Reading an antibody interface on a DUF465 protein, substitution by substitution

The target is a small DUF465 domain-containing protein from a Myxococcales bacterium. Its sequence is: MAKNDDHRDLRSRIEQLKSDHQALKAQLIELRDRPYLSVEEQIEIRTLQKMKLMKKDSLAMLLSLGQGHA

The binder is an antibody Fv, with a heavy chain (HC) and a light chain (LC). It starts as: VH: QVQLQESGPGLVAPSQSLSITCTVSGFSVEVLVVNWVRQPPGKGLEWLGMILPGDITIYNSALKSRLSISKDNSKSQVFLKMNSLHTDDTARYYCARRQFGTGLYWGQGTTLTVSS VL: DIVLTQSPASLSASVGETVTITCRASGNIYNRLAWYQQKQGKSPQLLVYYASNLLDGVPSRFSGSGSGTQYSLKINSLQPDDFGSYYCQHNVNYPRTFGGGTKLEIK

Computed backbone of the complex, before any changes:
């Protein structure tokens, strides 16, 4: 029971990180395909790139922990 | 699907402050660009501002001195605060997330009436 | 600030007619224009993005066109469900602004 709840919590966190990463990726593609970027949009791109990297690193860590518990 | 639901006080007296909450479900509010827009009764749409990931905010310059946008990622909520209310601030207030291209996906909106 | 001027402000038309709504920008908006439909008592809904791209699920009788400072939304073979208000919006700089709207009434 407790192990199943922990496994479900880990899966939920993994799925959320995947979703966040995909949302950040999609937003970046939209901004990079534009012929003109404002200064504010250039700042947004840098912010989104940093957050995408953080989400990918967090995902890799959680996937490693899941394998370690096996 | 992403859902956005606005909630607010409904009726507020002039000179008071407003706080409207946008509750987001189906997506992490941390990674969304959320806009605020209002619509006075029978009139058009006015963009108020937006909050980006990393808590960067951009405001309509005409209203900037009275507006504050913030969020709480743990509650999946975005907040609009407006000070020094006038009767001209009577409107339906919407939160909206960025969609494809220049487009927005809108919540249902909540009505604010500023009246004595 | 970029000003969007919509015309006409209101329009009455019969089912089956073709109508065109225009949106003129005070400066180049590089096709960063969206069109929204708002039915009475409802929130706006996106129809067109990047001036001419129809959102999935929007009927093909809607089309957007234009470039530079002049844009239009065309509705072919008008249906009863199409009445309401239409707004253009730009996303080229700040503030984001909307056109004044066009109220479409079915005769």
């Amino acid at each position: 029971m407790a192990k199943n709840d922990d496994h479900r919590d880990l899966r939920s966190r993994i799925e959320q990180l995947k979703s966040d990463h995909q949302a950040l990726k999609a937003q970046l593609i939209e901004l990079r395909d534009r012929p003109y970027l404002s200064v504010e949009e250039q700042i947004e791109i840098r912010t989104l790139q940093k957050m995408k990297l953080m989400k990918k690193d967090s995902l890799a860590m959680l996937l490693s922990l899941g394998q370690g518990h096996a | 699907q992403v859902q956005l639901q606005e909630s607010g006080p409904g009726l507020v007296a002039p000179s008071q402050s407003l706080s409207i909450t946008c509750t987001v479900s189906g997506f992490s509010v941390e990674v969304l660009v959320v806009n605020w827009v209002r619509q006075p009764p029978g009139k058009g749409l006015e963009w108020l501002g937006m909050i980006l990931p990393g808590d960067i905010t951009i405001y309509n310059s005409a209203l900037k001195s009275r507006l504050s946008i913030s969020k709480d990622n743990s509650k999946s909520q975005v907040f609009l605060k407006m000070n020094s209310l006038h009767t001209d601030d009577t409107a339906r207030y919407y939160c909206a997330r960025r969609q494809f291209g220049t487009g927005l996906y809108w919540g249902q909106g909540t009505t604010l009436t500023v009246s004595s | 600030d970029i000003v969007l001027t919509q015309s006409p402000a209101s329009l009455s038309a019969s089912v089956g007619e073709t109508v065109t709504i225009t949106c003129r920008a005070s400066g180049n908006i590089y096709n960063r224009l969206a069109w929204y439909q708002q039915k009475q008592g409802k929130s706006p809904q996106l129809l067109v993005y990047y001036a001419s791209n129809l959102l999935d699920g929007v009927p093909s009788r809607f089309s957007g066109s234009g470039s530079g400072t002049q844009y239009s939304l065309k509705i072919n073979s008008l249906q009863p469900d199409d009445f309401g208000s239409y707004y253009c919006q730009h996303n080229v700089n700040y503030p984001r602004t909307f056109g004044g709207g066009t109220k479409l009434e079915i005769k």

Numbering runs sequentially along each chain and follows no antibody scheme. All structures here are modelled, and any gain, loss or tie in binding is computed rather than measured.

The site spans two helical stretches of the target, Q16 to L31 and E40 to K55, and the loop from R34 to S38 between them. It mixes acidic residues (D20, E30, E40, E41, E44) with hydrophobic ones (L24, Y36, L48, M51). HC lies mainly against the helices, while LC covers the loop and nearby glutamates. Each variant is made from, and compared with, the best design so far, called the template.

The first substitution is HC L32Y, in CDR-H1, where the leucine has no steady contact with the target. For this variant, predicted affinity rises. The tyrosine packs against target A23 and Q27, while HC F27 gives up its contact with A23. The longer ring probably reaches helix surface that leucine cannot. L32Y enters the template.

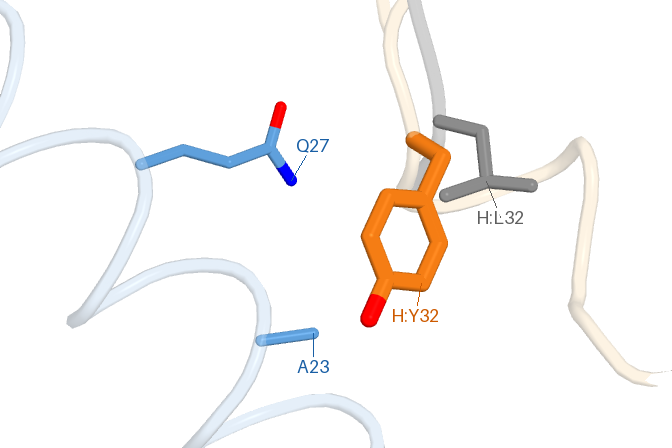
HC L32Y beside target A23 and Q27, with the old side chain gray, the new one orange and target residues blue. Throughout, dashed lines are the polar contacts of just the one model drawn; only those that persist from model to model count as bonds in the text.

Next comes HC V31I+V33A+G54R. V31 rests on target D20 and L24 and hydrogen-bonds to Q27 through its backbone; V33 grazes Q27 and E44, and G54 grazes M51. With these changes, predicted binding gets worse. The model cannot place the variant reliably, so there are no contacts to interpret and no way to single out a cause.

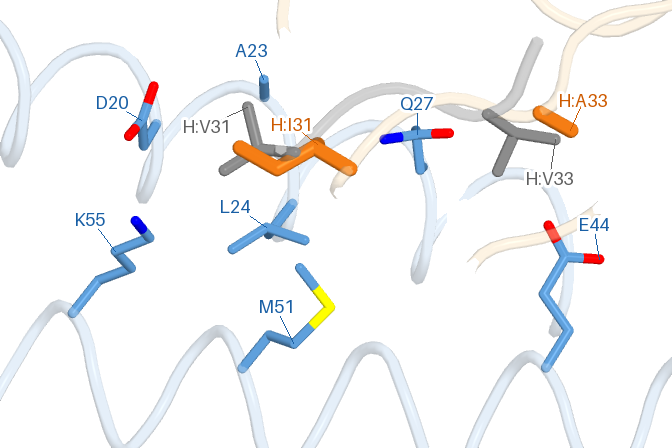
HC V31I and V33A, with target D20, L24, Q27 and E44.

HC L52Q changes a CDR-H2 leucine that lies against target E44 and T47. In this binder, it boosts predicted binding by a large margin. The glutamine still packs against E44 and now hydrogen-bonds to it, and HC S28 gains a hydrogen bond to target D20. A polar side chain is probably a better neighbor for a carboxylate than leucine, which shields it from water and offers nothing back. The template now carries L32Y+L52Q.

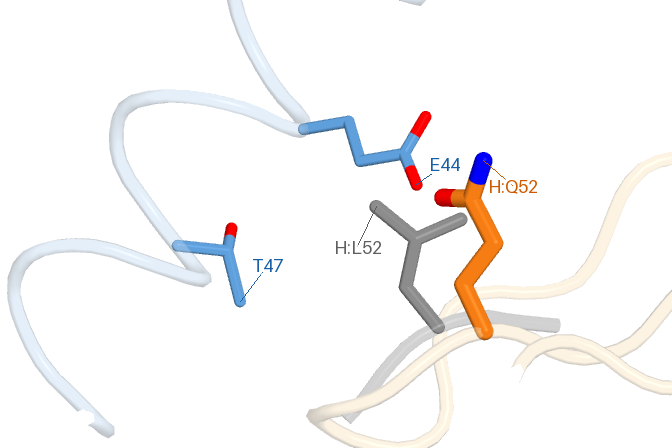
HC L52Q with target E44 and T47.

LC Y30M+Y50R+V92D alters each light-chain CDR. Y30 lies on target P35 and Y36, Y50 hydrogen-bonds to target E30, and V92 touches Y36. Adding these substitutions is expected to weaken binding. Methionine keeps the loop contacts, but neither the arginine nor the aspartate finds a steady partner. Trading working contacts for unpaired charges is a plausible cause, and the template is kept.

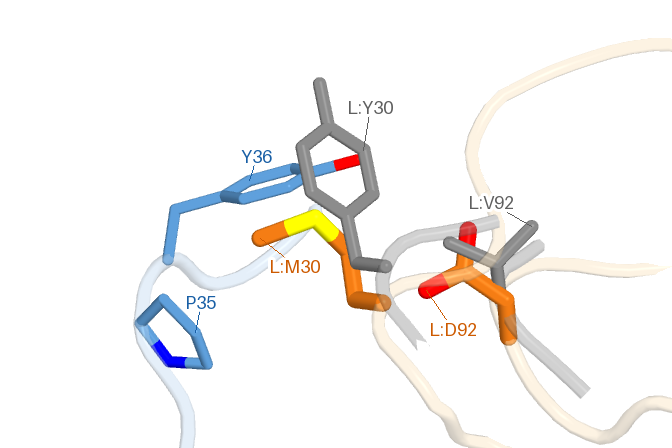
LC Y30M and V92D near target P35 and Y36.

In HC E30F+Y32D with LC Y50N, the outgoing HC E30 forms a salt bridge with target K55 while sitting near the like-charged D20. HC Y32 covers target A23 and Q27, and LC Y50 bonds to target E30. The prediction is weakened binding. The phenylalanine packs on M51 and K55, the aspartate hydrogen-bonds to Q27, and the asparagine makes no steady contact. These new interactions apparently do not repay the loss of the salt bridge and the tyrosines.

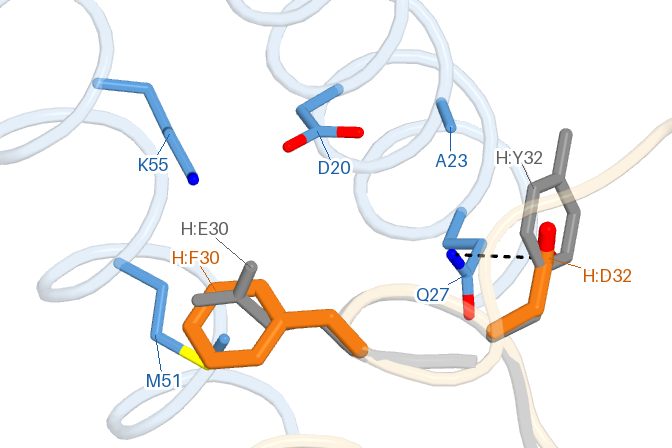
HC E30F and Y32D, with target D20, A23, Q27, M51 and K55.

HC S28P replaces the serine that hydrogen-bonds to target D20. Predicted affinity falls relative to the template. Proline touches D20 but cannot donate a hydrogen bond; HC V31 loses its own D20 contact, while HC E30 picks up M51. The rigid ring may reshape CDR-H1, so the missing bond need not be the whole explanation.

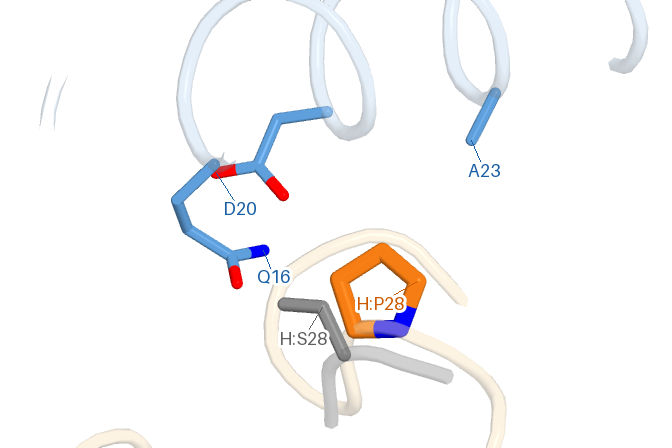
HC S28P with target Q16, D20 and A23.

LC R32K keeps the charge at a busy CDR-L1 position. The arginine forms a salt bridge with target E41, hydrogen-bonds to the Y36 backbone and packs against R34 despite their like charges. Here, modelled binding gets worse. Lysine keeps the bridge and the backbone bond, but packs on Y36 and E41 instead of R34, and LC V92 loses Y36. Charge alone seems insufficient; arginine's broad, flat guanidinium group may fit this loop better.

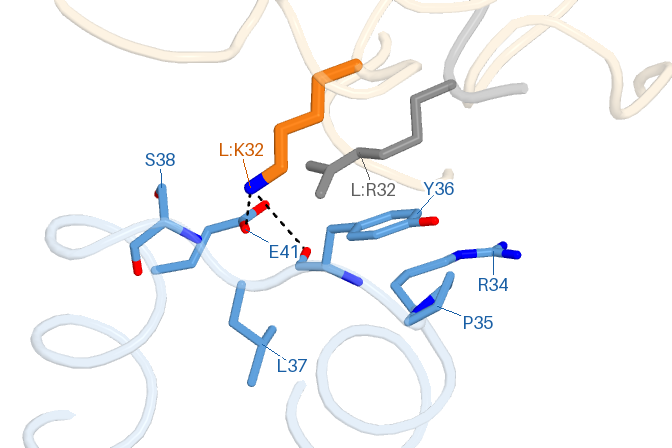
LC R32K with target R34, Y36 and E41.

LC Y30D+R32H+Y50F changes that same arginine, the tyrosine on target P35 and Y36, and the tyrosine bonded to target E30. The combination sharply reduces predicted binding. Aspartate only brushes Y36. Histidine keeps the backbone bond and packs on Y36 and L37, but offers E41 a hydrogen bond in place of a salt bridge. Phenylalanine settles on R34 and P35, lacking the hydroxyl to bond with E30. These losses probably add up.

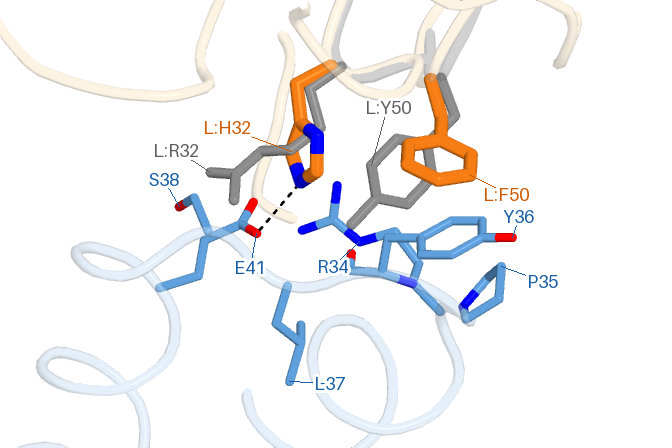
LC R32H and Y50F by target R34, P35, Y36, L37 and E41, with the old binder laid onto the new pose.

HC Q52E turns the amide that packs against and hydrogen-bonds to target E44 into an acid. This should leave binding about the same, by the prediction, and the template keeps glutamine. The glutamate still packs against E44, now with like charges close together, and the bond from HC S28 to target D20 disappears. The contacts do not explain the tie. It does suggest that glutamine's advantage over leucine owes more to shape or general polarity than to its hydrogen bond.

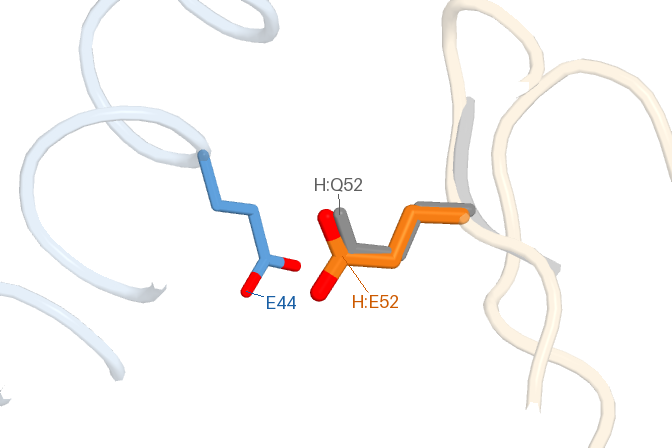
HC Q52E beside target E44.

HC V29L+Y32Q+Q52K changes a valine with no steady target contact, the tyrosine on target A23 and Q27, and the glutamine at target E44. The computed verdict is weaker binding. Lysine forms a salt bridge with E44, but the new glutamine at 32 only skims A23 and Q27, and the leucine stays out of contact. Lost ring packing could be responsible, though the lysine's own effect is unknown.

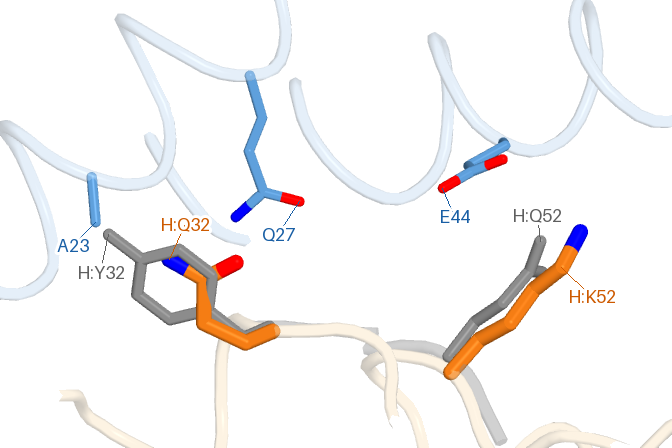
HC Y32Q and Q52K, with target A23, Q27 and E44.

Another variant combines HC Q52K+T102K with LC R32Y. HC Q52 bonds to target E44, HC T102 has no steady partner, and LC R32 holds target E41 and the Y36 backbone. Predicted affinity drops. HC K52 again pairs with E44, while K102 finds nothing. The tyrosine lies on R34 and P35 without the arginine's polar bonds, and LC Y30 loses Y36. A looser hold on the loop is a likely contributor.

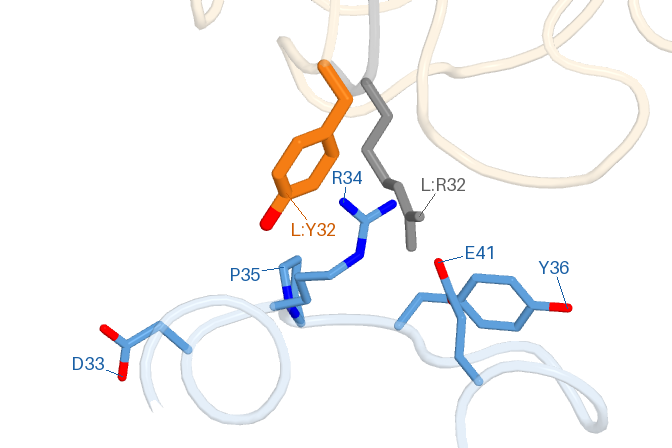
LC R32Y with target R34, P35, Y36 and E41.

HC Y32H+R98K with LC Y30I reaches into CDR-H3, where R98 forms a salt bridge with target E44 and hydrogen-bonds to Q27. HC Y32 covers target A23 and Q27, and LC Y30 covers P35 and Y36. Modelled binding gets much worse. Lysine loses both polar interactions and merely grazes target E30; histidine keeps only A23, and isoleucine only P35. Arginine's reach probably lets it link the two helices, but all the changed positions lose contacts and may share the cost.

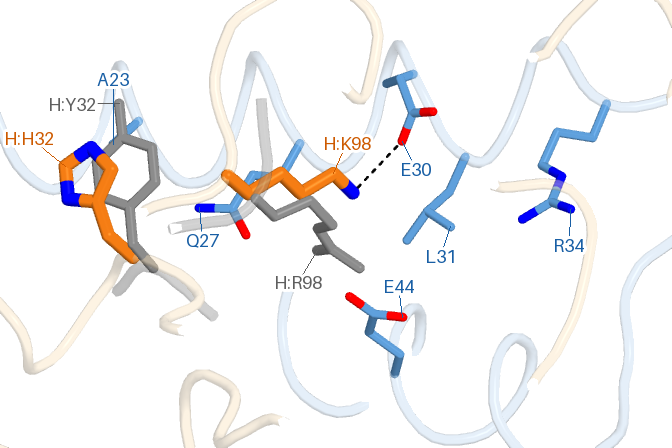
HC R98K and Y32H, with target A23, Q27, E30 and E44.

HC P53E+I56Y with LC Y30G replaces a proline seated on target L48 and M51, an isoleucine brushing T47, and the tyrosine on P35 and Y36. Together they greatly reduce predicted binding. Glutamate keeps only M51, the new tyrosine has no steady contact, and glycine offers just a backbone hydrogen bond to Y36. LC N93 and R96 gain bonds to target E40, apparently too little to offset a charge on a hydrophobic patch and a missing ring at the loop.

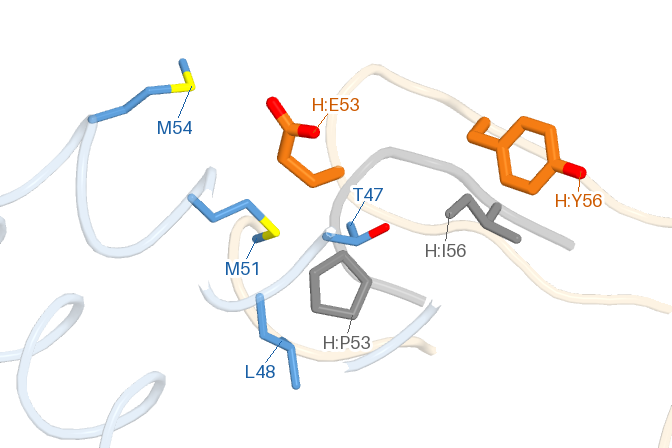
HC P53E and I56Y, with target T47, L48 and M51.

HC G54S adds a small side chain where glycine lightly touches target T47 and M51. The addition is expected to make binding weaker. Serine hydrogen-bonds to E44 and packs on T47, but the binder shifts on the target. LC R32 gains salt bridges to target E30 and D33, while HC S28 loses D20 and HC Y32 loses Q27. Glycine may supply clearance or a backbone shape that the template's pose needs.

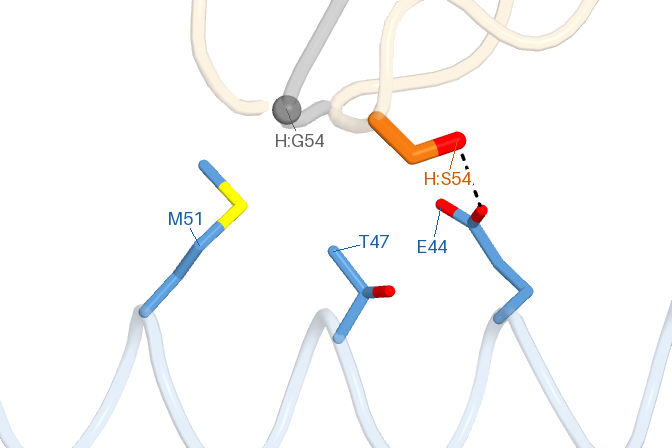
HC G54S with target E44, T47 and M51.

HC S28H+V31L+Q52H changes the serine bonded to target D20, the valine on D20 and L24, and the glutamine bonded to E44. The prediction is for weakened binding. Positions 28 and 31 keep their interactions, while H52 packs on E44 and T47 without a hydrogen bond, much as leucine did. Since glutamate manages without that bond, fit may matter more, but the contacts give no clear cause.

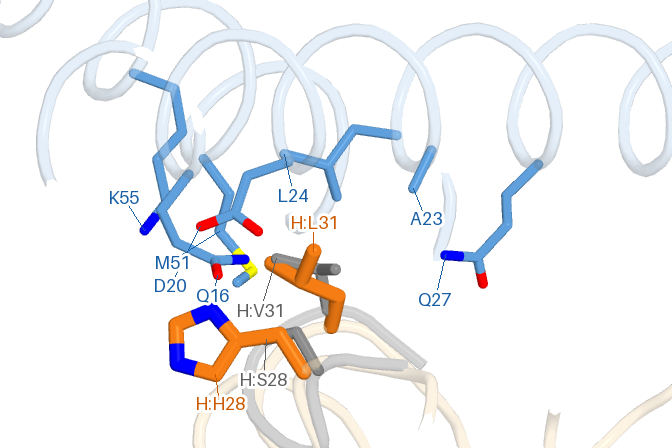
HC V31L and S28H, with target D20, L24 and Q27.

LC N91Y puts a large ring in CDR-L3, where asparagine only just reaches target E41. For this variant, computed affinity falls. The tyrosine makes no steady target contact, LC V92 loses Y36, and LC Y50 gains packing on R34. The extra bulk may disturb neighboring binder residues.

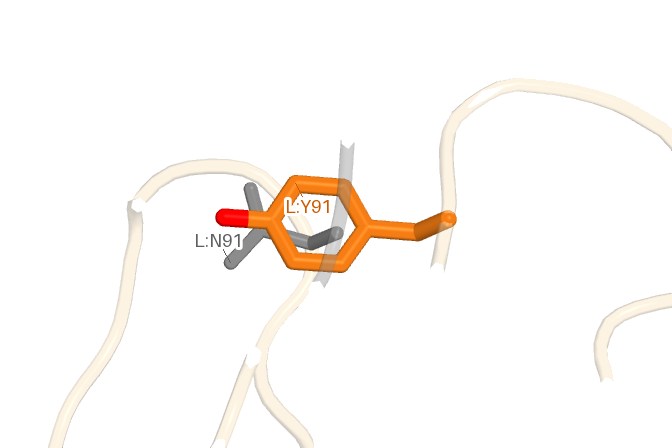
LC N91Y, with no target residue close enough to be drawn.

HC G101M+G103A+L104A remodels CDR-H3. G101 grazes target E30, and the other two have no steady target contact. With this set, predicted binding gets better. Methionine packs against target L31 and R34, HC F100 gains a backbone hydrogen bond to target E30, and LC Y50 packs on R34. HC R98 and LC R32 no longer sit close to R34's like charge, though HC S28 loses its D20 bond. Methionine's flexible, nonpolar chain plausibly suits L31 and the stem of R34, but the alanines, still out of contact, may help by shaping the loop. All three are carried forward.

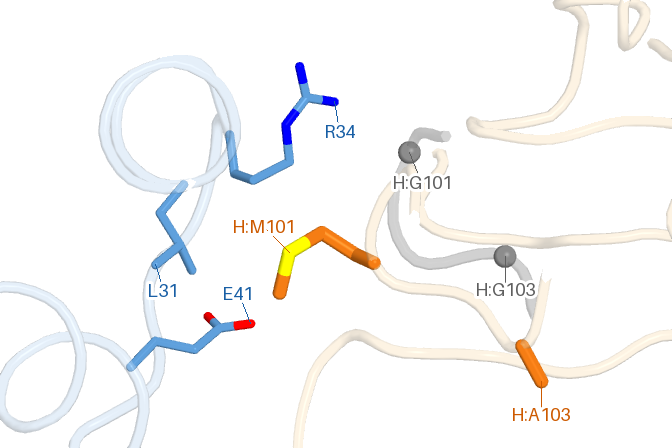
HC G101M and G103A by target L31, R34 and E41, with the old binder laid onto the new pose.

The best design is therefore HC L32Y+L52Q+G101M+G103A+L104A with an unchanged LC. It is predicted to bind far better than the start, with a confidently modelled interface. Its sequence is: VH: QVQLQESGPGLVAPSQSLSITCTVSGFSVEVYVVNWVRQPPGKGLEWLGMIQPGDITIYNSALKSRLSISKDNSKSQVFLKMNSLHTDDTARYYCARRQFMTAAYWGQGTTLTVSS VL: DIVLTQSPASLSASVGETVTITCRASGNIYNRLAWYQQKQGKSPQLLVYYASNLLDGVPSRFSGSGSGTQYSLKINSLQPDDFGSYYCQHNVNYPRTFGGGTKLEIK

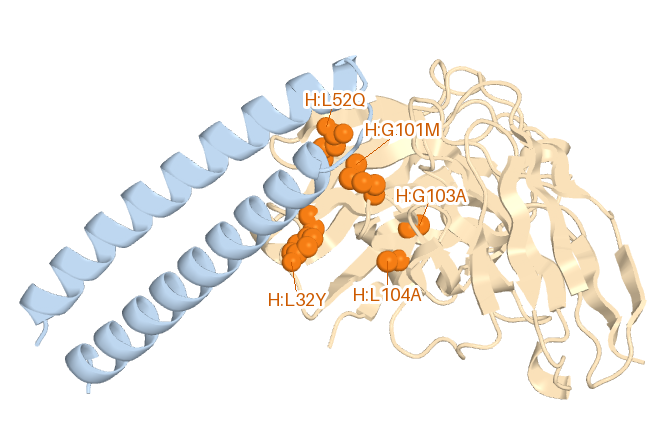
The final complex, with the target pale blue, the binder pale orange and side chains that differ from the start as orange spheres.

Along the target's helices, the predictions favor tyrosine at HC 32 against A23 and glutamine at HC 52 beside E44, where glutamate does about as well. They favor the remodelled CDR-H3, with HC M101 on target L31 and R34. The best design also keeps nonpolar HC V31 on target L24 and HC P53 on L48 and M51, with HC E30 paired to K55 and HC R98 linking Q27 and E44, although these positions were changed only in combinations.

At the target's loop, the predictions favor arginine at LC 32 for E41 and the Y36 backbone, supported by LC Y30 and V92 on Y36 and the LC Y50 hydroxyl on target E30. They argue against lysine at LC 32, proline at HC 28, serine for the glycine at HC 54 and tyrosine at LC 91. More tentatively, they discourage trading aromatic or hydrophobic packing for charged side chains, since new polar bonds repeatedly fail to compensate when existing contacts are lost.